A nanobody against an Spx/MgsR-family regulator from Eubacterium cellulosolvens

The binder covers one face of a helix near the target's N-terminus, together with neighbouring loop and strand residues. The target is an Spx/MgsR-family transcriptional regulator from Eubacterium cellulosolvens, or possibly one domain of it, and the binder is a nanobody. All structures and changes in binding described here are computed rather than measured.

Target sequence: MVKVYCDSECSTCRKALNWLDENRIDYTVIDIRENHPDEWTLRRWRKKSGLPLQRFFNTSSRRYREMGLSKKLQGMSEKEMYKLLASDGMLVSRPLVVTDHSVLAGFREAEWMNGEFDYLS

Starting nanobody: QVQLQESGGGLVQPGGSLRLSCAASGSTSNIGVMGWYRQVPGKERELVATIGRSGNAYFADSARGRFTISRGNAKNTVYLQMNNLKPEDTAVYYCWSRSFFPPPTETWGQGTQVTVSS

Backbone model:
């Protein structure tokens, strides 16, 4: 089961959905604005992804820029990062793809090409 | 909301060619992948071909090599060029699309008859 957490106003999300459709990967879409992950979920997703926690931040968002997170994250503990991400879904990276085996953060075609997807025949 | 209108179906002899067209109207900026399915009476609809907004196409085995698919510059039209038609290609051909916005939804045209006889 492939779940895509995305934002309907996000152009990167549209590119990702188009990529999944063109590659005939079946998925469901979850609106991350209405269903942003809590701290427990973020910890599980981070572990499953093998990615640095910074990858889960939406670096293109206005709030990311206004809070100066590009600098502040360097001095922030992971505990603080999880709390911050859980408190504001607008700060969470999108799209996020959650599968049975992995989590992908942001649309990076090279990473998605190596992802373990169940392709439609 | 999106509406799909097919055209270009008809009667053609074996070995002939036919070009199907589909025009989308309504909220066309939300249209993602478009394509064609076909249905023989008594059977389930089957995929023929799809094409995404980037121009990447997929073809079912029955269509590969004989059919081509293209999409207009505005991304709201799709064309299926069918060559070397065979009697087994006889079916109702449906234009199909999938939207981007959550939840993604599928839209179907009313269908156009393709008959390869006789």
């Amino acid at each position: 089961m492939v779940k895509v957490y995305c934002d309907s106003e996000c152009s990167t999300c549209r590119k990702a959905l188009n990529w999944l459709d063109e590659n005939r990967i079946d998925y469901t879409v979850i609106d991350i604005r209405e269903n942003h992950p809590d701290e427990w979920t973020l910890r599980r997703w981070r572990k499953k992804s093998g990615l640095p926690l910074q990858r889960f931040f939406n670096t293109s968002s206005r709030r990311y820029r206004e809070m100066g997170l590009s600098k502040k994250l360097q001095g922030m503990s992971e505990k603080e990062m999880y709390k911050l991400l859980a408190s504001d879904g607008m700060l969470v990276s999108r799209p996020l793809v959650v599968t049975d085996h992995s989590v992908l953060a942001g649309f990076r075609e090279a990473e998605w090409m190596n992802g373990e997807f169940d392709y439609l025949s | 909301q999106v509406q799909l209108q097919e055209s270009g179906g008809g009667l053609v002899q074996p070995g002939g060619s036919l070009r199907l067209s589909c025009a989308a109207s309504g909220s066309t900026s939300n249209i993602g992948v478009m394509g064609w399915y076909r249905q023989v009476p008594g059977k389930e609809r089957e995929l023929v071909a799809t094409i995404g907004r980037s121009g990447n196409a997929y073809f079912a085995d029955s269509a590969r090599g004989r059919f081509t698919i293209s999409r207009g510059n505005a991304k709201n039209t799709v064309y299926l060029q069918m060559n070397n038609l065979k009697p087994e290609d006889t079916a109702v051909y449906y234009c199909w699309s999938r939207s981007f916005f959550p939840p993604p939804t599928e839209t179907w045209g009313q269908g156009t008859q393709v008959t390869v006889s006789s």

Numbering is sequential along each chain and follows no antibody scheme. The target helix presents R14, L17, N18, D21 and E22, with S8 and R24 in loops and V29 in a strand. Every mutation is in the binder. Each variant is built on and compared with the incumbent, the best design so far, which is initially the starting nanobody.

1. R53K changes a CDR2 arginine whose backbone hydrogen-bonds to target N18. Given R53K, the binder is predicted to bind worse. The variant has no reliable pose. Lysine keeps both the charge and the backbone, so the original contact does not explain the loss.

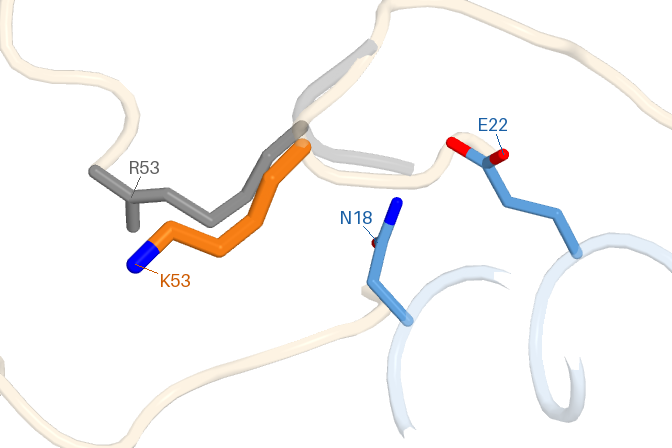
R53K beside target N18 and E22, with the old side chain gray, the new one orange and target residues blue. Throughout, dashed lines are the polar contacts of just the one model drawn; the text follows the consensus of the predictions, so the two can differ.

2. G52F places a ring at a CDR2 glycine that only grazes target N18 and E22. The predicted effect on affinity is detrimental. No dependable complex emerges, perhaps because the ring is too large for the gap between loop and helix.

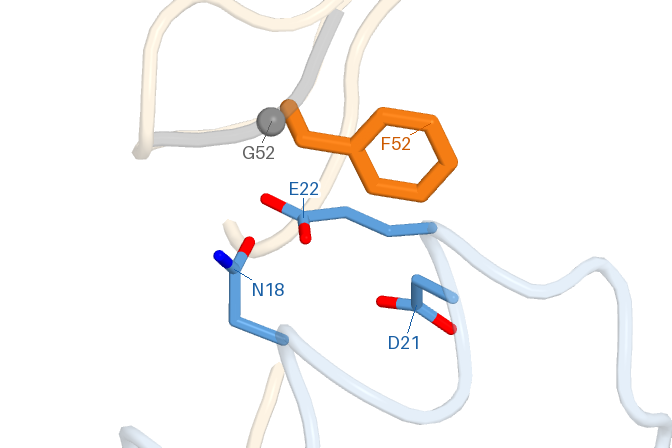
G52F with target N18, D21 and E22.

3. Y58F removes the hydroxyl from a CDR2 tyrosine lying against target R24. On this prediction, binding would be about the same, and the incumbent stays. F58 also rests on R24, suggesting that the ring matters more than the hydroxyl in this design.

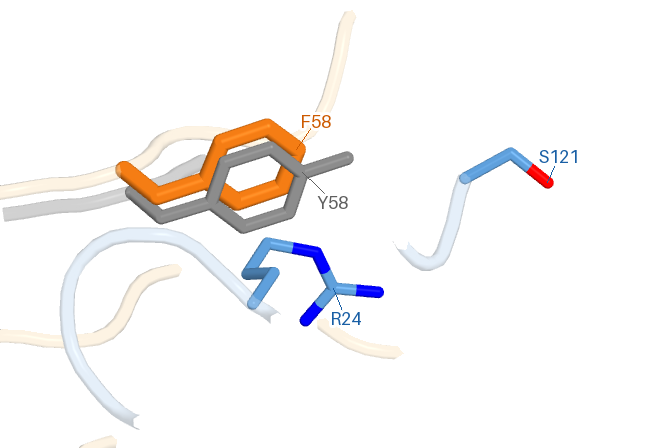
Y58F with target R24 and S121.

4. Y58R replaces the same ring on target R24 with a positively charged chain. For this variant, the predicted strength of binding shrinks. Its placement is uncertain. An arginine would give up aromatic packing and bring like charges together.

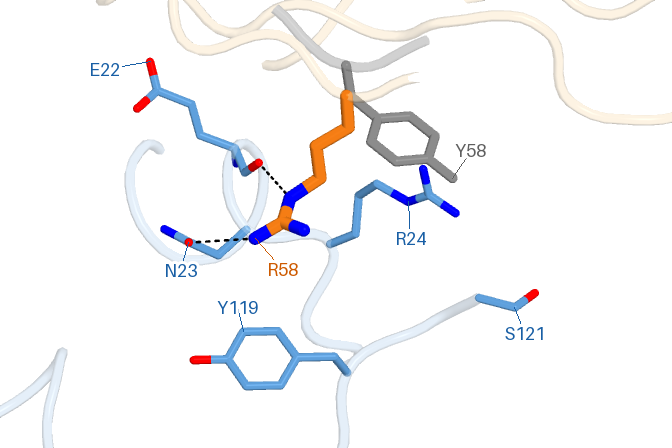
Y58R with target E22, N23, R24, Y119 and S121.

5. F100D puts an acid in place of the CDR3 ring that covers target R14, L17 and N18. If this mutation is made, binding is expected to be poorer. The model finds no convincing pose. Aspartate might pair with R14, but it is probably too small and polar to cover L17, and target D21 could repel it.

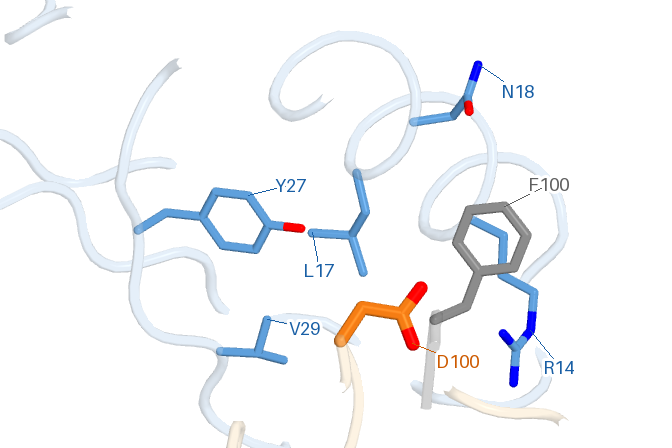
F100D with target R14, L17, N18, Y27 and V29.

6. V33P, N56F and F100H alter all three CDRs. V33 in CDR1 touches target D21, N56 in CDR2 packs against and hydrogen-bonds to E22, and F100 covers R14, L17 and N18. With these mutations, the binder is expected to bind worse. No pose is well supported. A constrained backbone, a lost hydrogen bond and a smaller ring are all possible causes that this variant cannot separate.

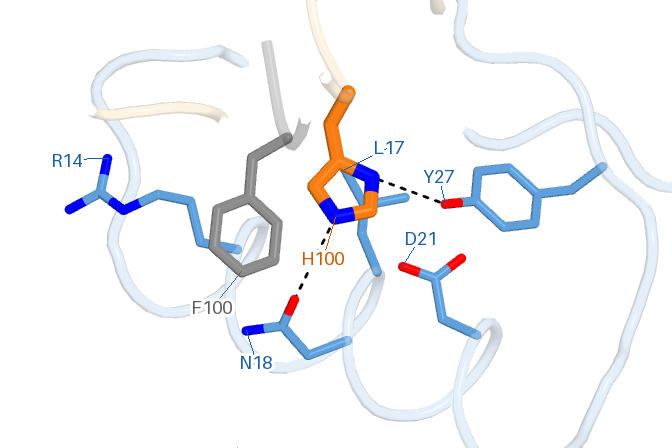
F100H with target R14, L17, N18, D21 and Y27.

7. G52L puts a branched aliphatic chain at the CDR2 glycine skirting target N18 and E22. The expected effect on affinity is unfavourable. As with phenylalanine, the pose is unresolved, consistent with too little room for a bulky side chain.

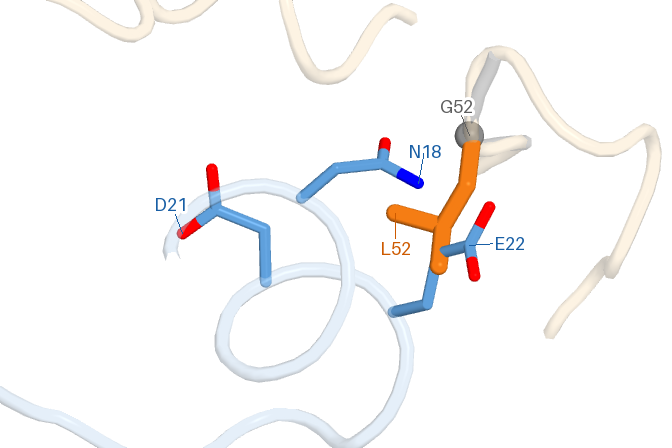
G52L, laid onto the earlier pose, with target N18, D21 and E22.

8. V33I adds one carbon to the CDR1 residue resting on target D21. On this prediction, binding would be much stronger, and the variant becomes the incumbent. I33 has the same partner, and may fill the space beside it more completely while keeping valine's β-branched shape.

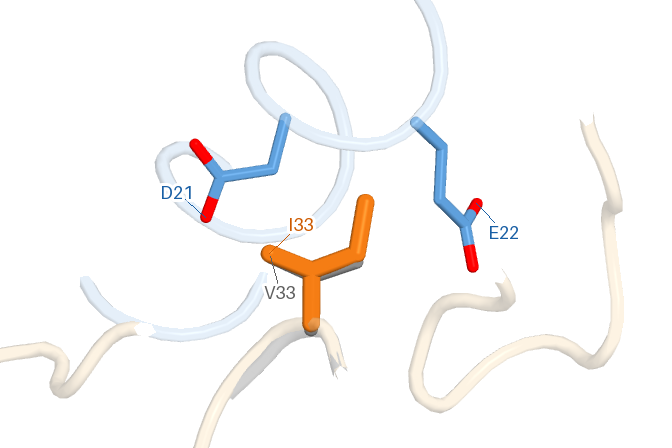
V33I with target D21 and E22.

9. I33R in CDR1 accompanies R53Y and N56R in CDR2. In the incumbent, I33 touches target D21, R53 packs on N18 and makes backbone hydrogen bonds to N18 and E22, and N56 packs against and hydrogen-bonds to E22. The predicted strength of binding shrinks sharply. The variant cannot be placed reliably. Two arginines near two acids seem complementary, but three larger side chains may crowd the helix, and no single one can be blamed.

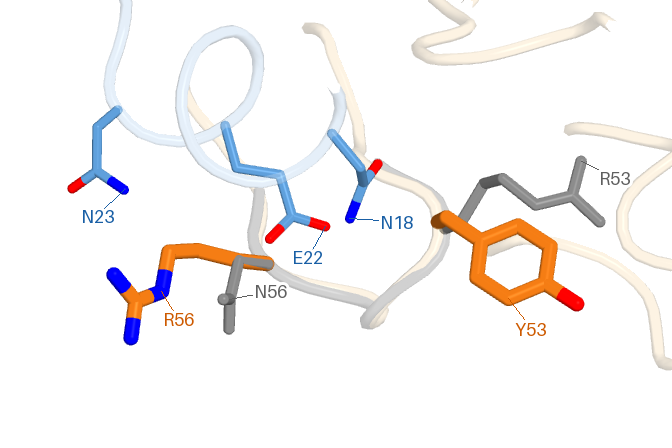
R53Y and N56R, laid onto the earlier pose, with target N18, E22 and N23.

10. Y58M replaces the CDR2 tyrosine, which now hydrogen-bonds to the backbone of target S121 as well as lying on R24. If this mutation is made, binding is predicted to be far poorer. No stable placement is found. Methionine cannot reproduce that bond and lacks a flat face for R24. The earlier tolerance of phenylalanine points to the ring as at least part of the loss.

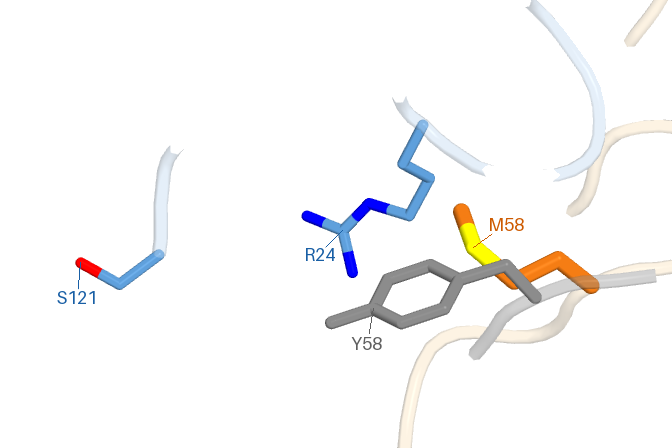
Y58M with target R24 and S121.

11. F100W enlarges the CDR3 ring over target R14, L17 and N18. Given F100W, the binder is predicted to bind much better, and the mutation is carried forward. W100 keeps all three contacts and adds a hydrogen bond to D21, although binder R53 stops packing on N18. The indole probably suits this mixed patch by offering both a broad nonpolar face and an NH donor.

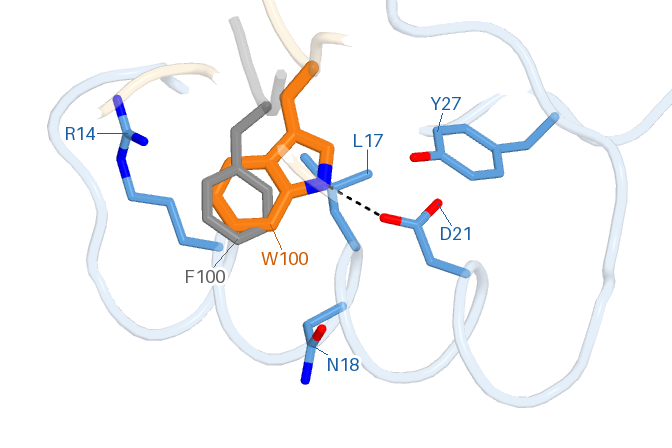
F100W with target R14, L17, N18, D21 and Y27.

12. G52A, S54R and N56T all lie in CDR2. G52 grazes target N18 and E22, S54 hydrogen-bonds to N18 and through backbone to E22, and N56 packs against and hydrogen-bonds to E22. The predicted effect on affinity is beneficial, and all three enter the incumbent.

A52 packs against D21 and E22, R54 forms a salt bridge with E22, and T56 rests on E22. Binder framework residue L47 gains contact with the target's terminal L120 and S121, and W96 in CDR3 with L120. Backbone hydrogen bonds from binder S29 to R14 and from R53 to N18 and E22 disappear. A methyl group may fit where larger groups do not, and the charge pair may help, but their separate contributions are unknown.

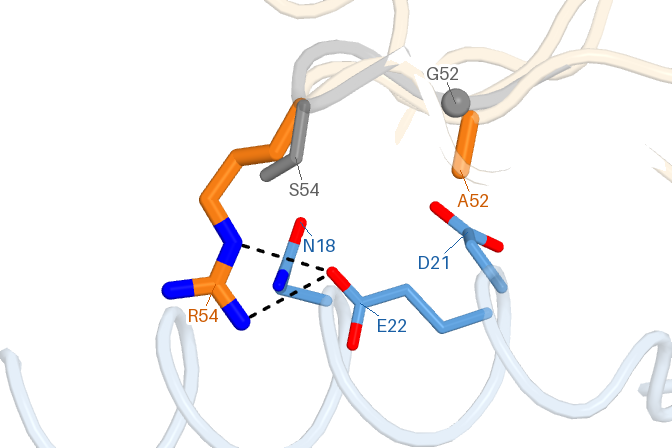
S54R and G52A, with the old binder laid onto the new pose, beside target N18, D21 and E22.

13. I33K introduces a positive charge at the CDR1 residue touching target D21. On this prediction, binding would be weaker. K33 still packs on D21 but forms no salt bridge. Binder S29 gains contact with R14 and R54 with N18, while L47 and W96 lose the target's C-terminus. The longer chain may shift the binder without pairing its charge.

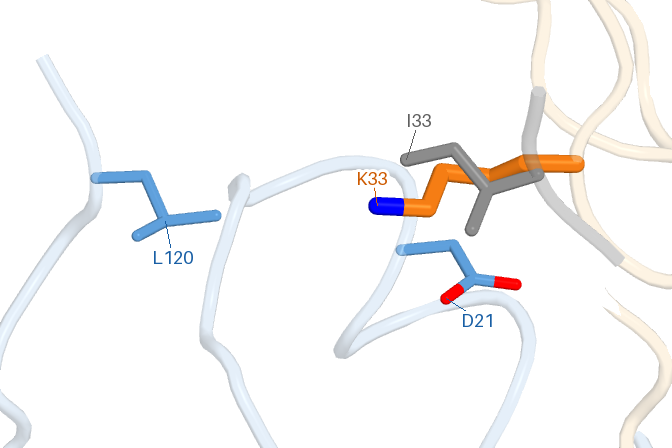
I33K with target D21 and L120.

14. W100F, F101G and E106G all lie in CDR3. W100 covers target R14, L17 and N18 and hydrogen-bonds to D21, F101 packs against C6, D7, S8, L17 and V29, and E106 has no consistent partner. The predicted strength of binding falls steeply. No credible pose remains. W100F undoes an earlier gain, and the glycines remove a ring and may loosen the loop, though their shares are unresolved.

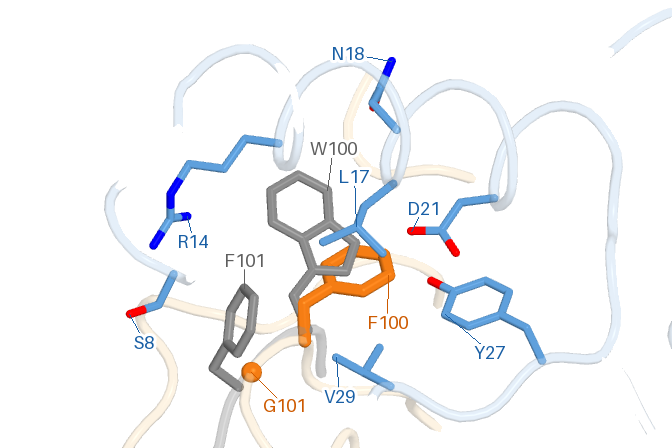
W100F and F101G, laid onto the earlier pose, with target S8, R14, L17, N18, D21, Y27 and V29.

15. T50S and T56Y in CDR2 accompany F101Y in CDR3. T50 lightly contacts target R24 and L120, T56 rests on E22, and F101 lies against C6, D7, S8, L17 and V29. If these mutations are made, binding is expected to be much poorer. The pose is again undetermined. A ring at 56 or a hydroxyl at 101 could be hard to accommodate, but neither is tested alone.

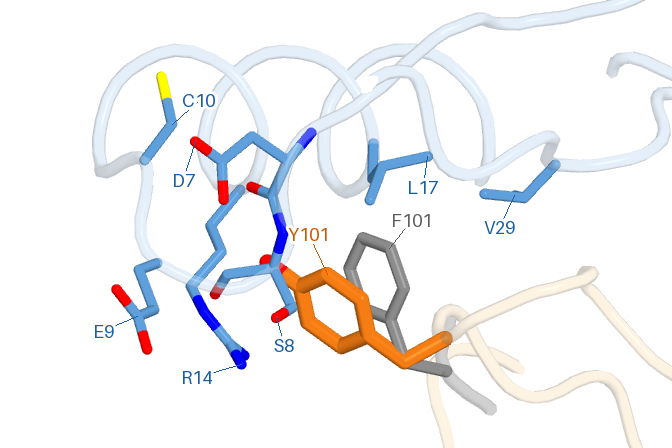
F101Y, laid onto the earlier pose, with target D7, S8, E9, C10, R14, L17 and V29.

16. T56S and Y58F in CDR2 accompany R98K in CDR3. T56 touches target E22 and Y58 touches R24. R98 forms a salt bridge with D21, hydrogen-bonds to the I25 backbone and to Y27, and packs against Y27. With these mutations, the binder is predicted to bind worse.

S56 adds hydrogen bonds to E22 and F58 stays on R24, but K98 makes only a salt bridge with D26. Binder S29, R53 and R54 gain backbone hydrogen bonds to the helix, while L47 and W96 lose the target's C-terminus. Loss of the R98 network is a plausible cause, although it is not isolated here.

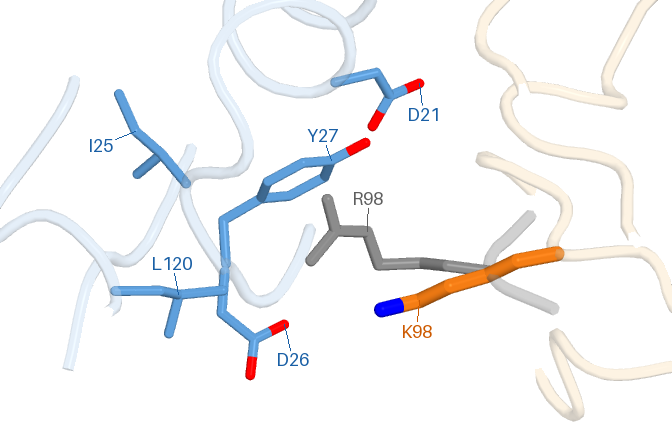
R98K with target D21, I25, D26, Y27 and L120.

17. R98H alone replaces the CDR3 arginine that links target D21, I25 and Y27. The predicted effect on affinity is severely detrimental. The model gives no trustworthy pose. Histidine is shorter and mostly neutral, so it probably cannot match the reach, charge and multiple donors of arginine.

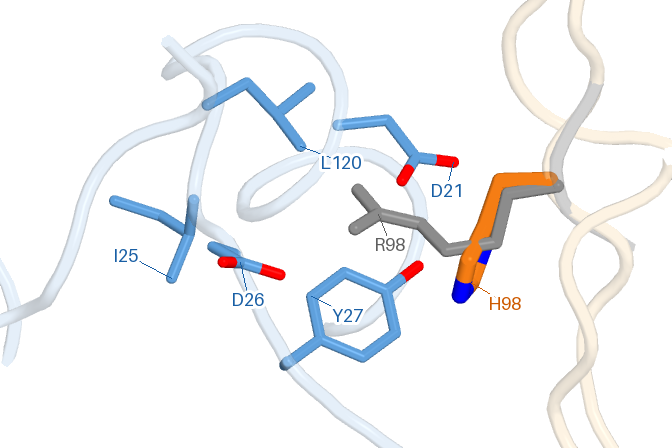
R98H, laid onto the earlier pose, with target D21, I25, D26, Y27 and L120.

The best design overall is variant 12, carrying V33I, G52A, S54R, N56T and F100W. It has a confidently modelled interface and is predicted to bind far better than the starting nanobody.

Final nanobody: QVQLQESGGGLVQPGGSLRLSCAASGSTSNIGIMGWYRQVPGKERELVATIARRGTAYFADSARGRFTISRGNAKNTVYLQMNNLKPEDTAVYYCWSRSWFPPPTETWGQGTQVTVSS

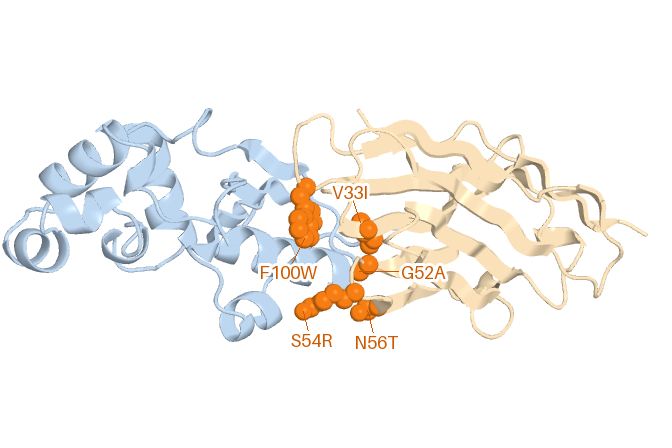
The final complex, with the target pale blue, the binder pale orange and side chains that differ from the start as orange spheres.

On this target, the predictions favour a binder that surrounds D21 with three kinds of side chain: a branched aliphatic residue at 33, arginine at 98 and tryptophan at 100. R98 also reaches target I25 and Y27, while W100 covers R14, L17 and N18. Isoleucine at 33 and tryptophan at 100 are the gains supported by single mutations. Phenylalanine at 101 extends the interface over target C6 to S8, L17 and V29, though it is never varied alone.

In CDR2, the predictions favour A52, R54 and T56 as a set around target E22, arginine over lysine at 53, and an aromatic ring at 58 against R24. At the edges, binder N30 hydrogen-bonds to target R14, and L47 and W96 hold the C-terminus, with a backbone hydrogen bond between L47 and S121. None of these three binder positions is varied.

The predictions argue against bulk at 52, a nonaromatic residue at 58, an acid at 100 and replacement of R98. They also disfavour lysine at 33, since a positive charge placed near a target acid does not necessarily pair with it.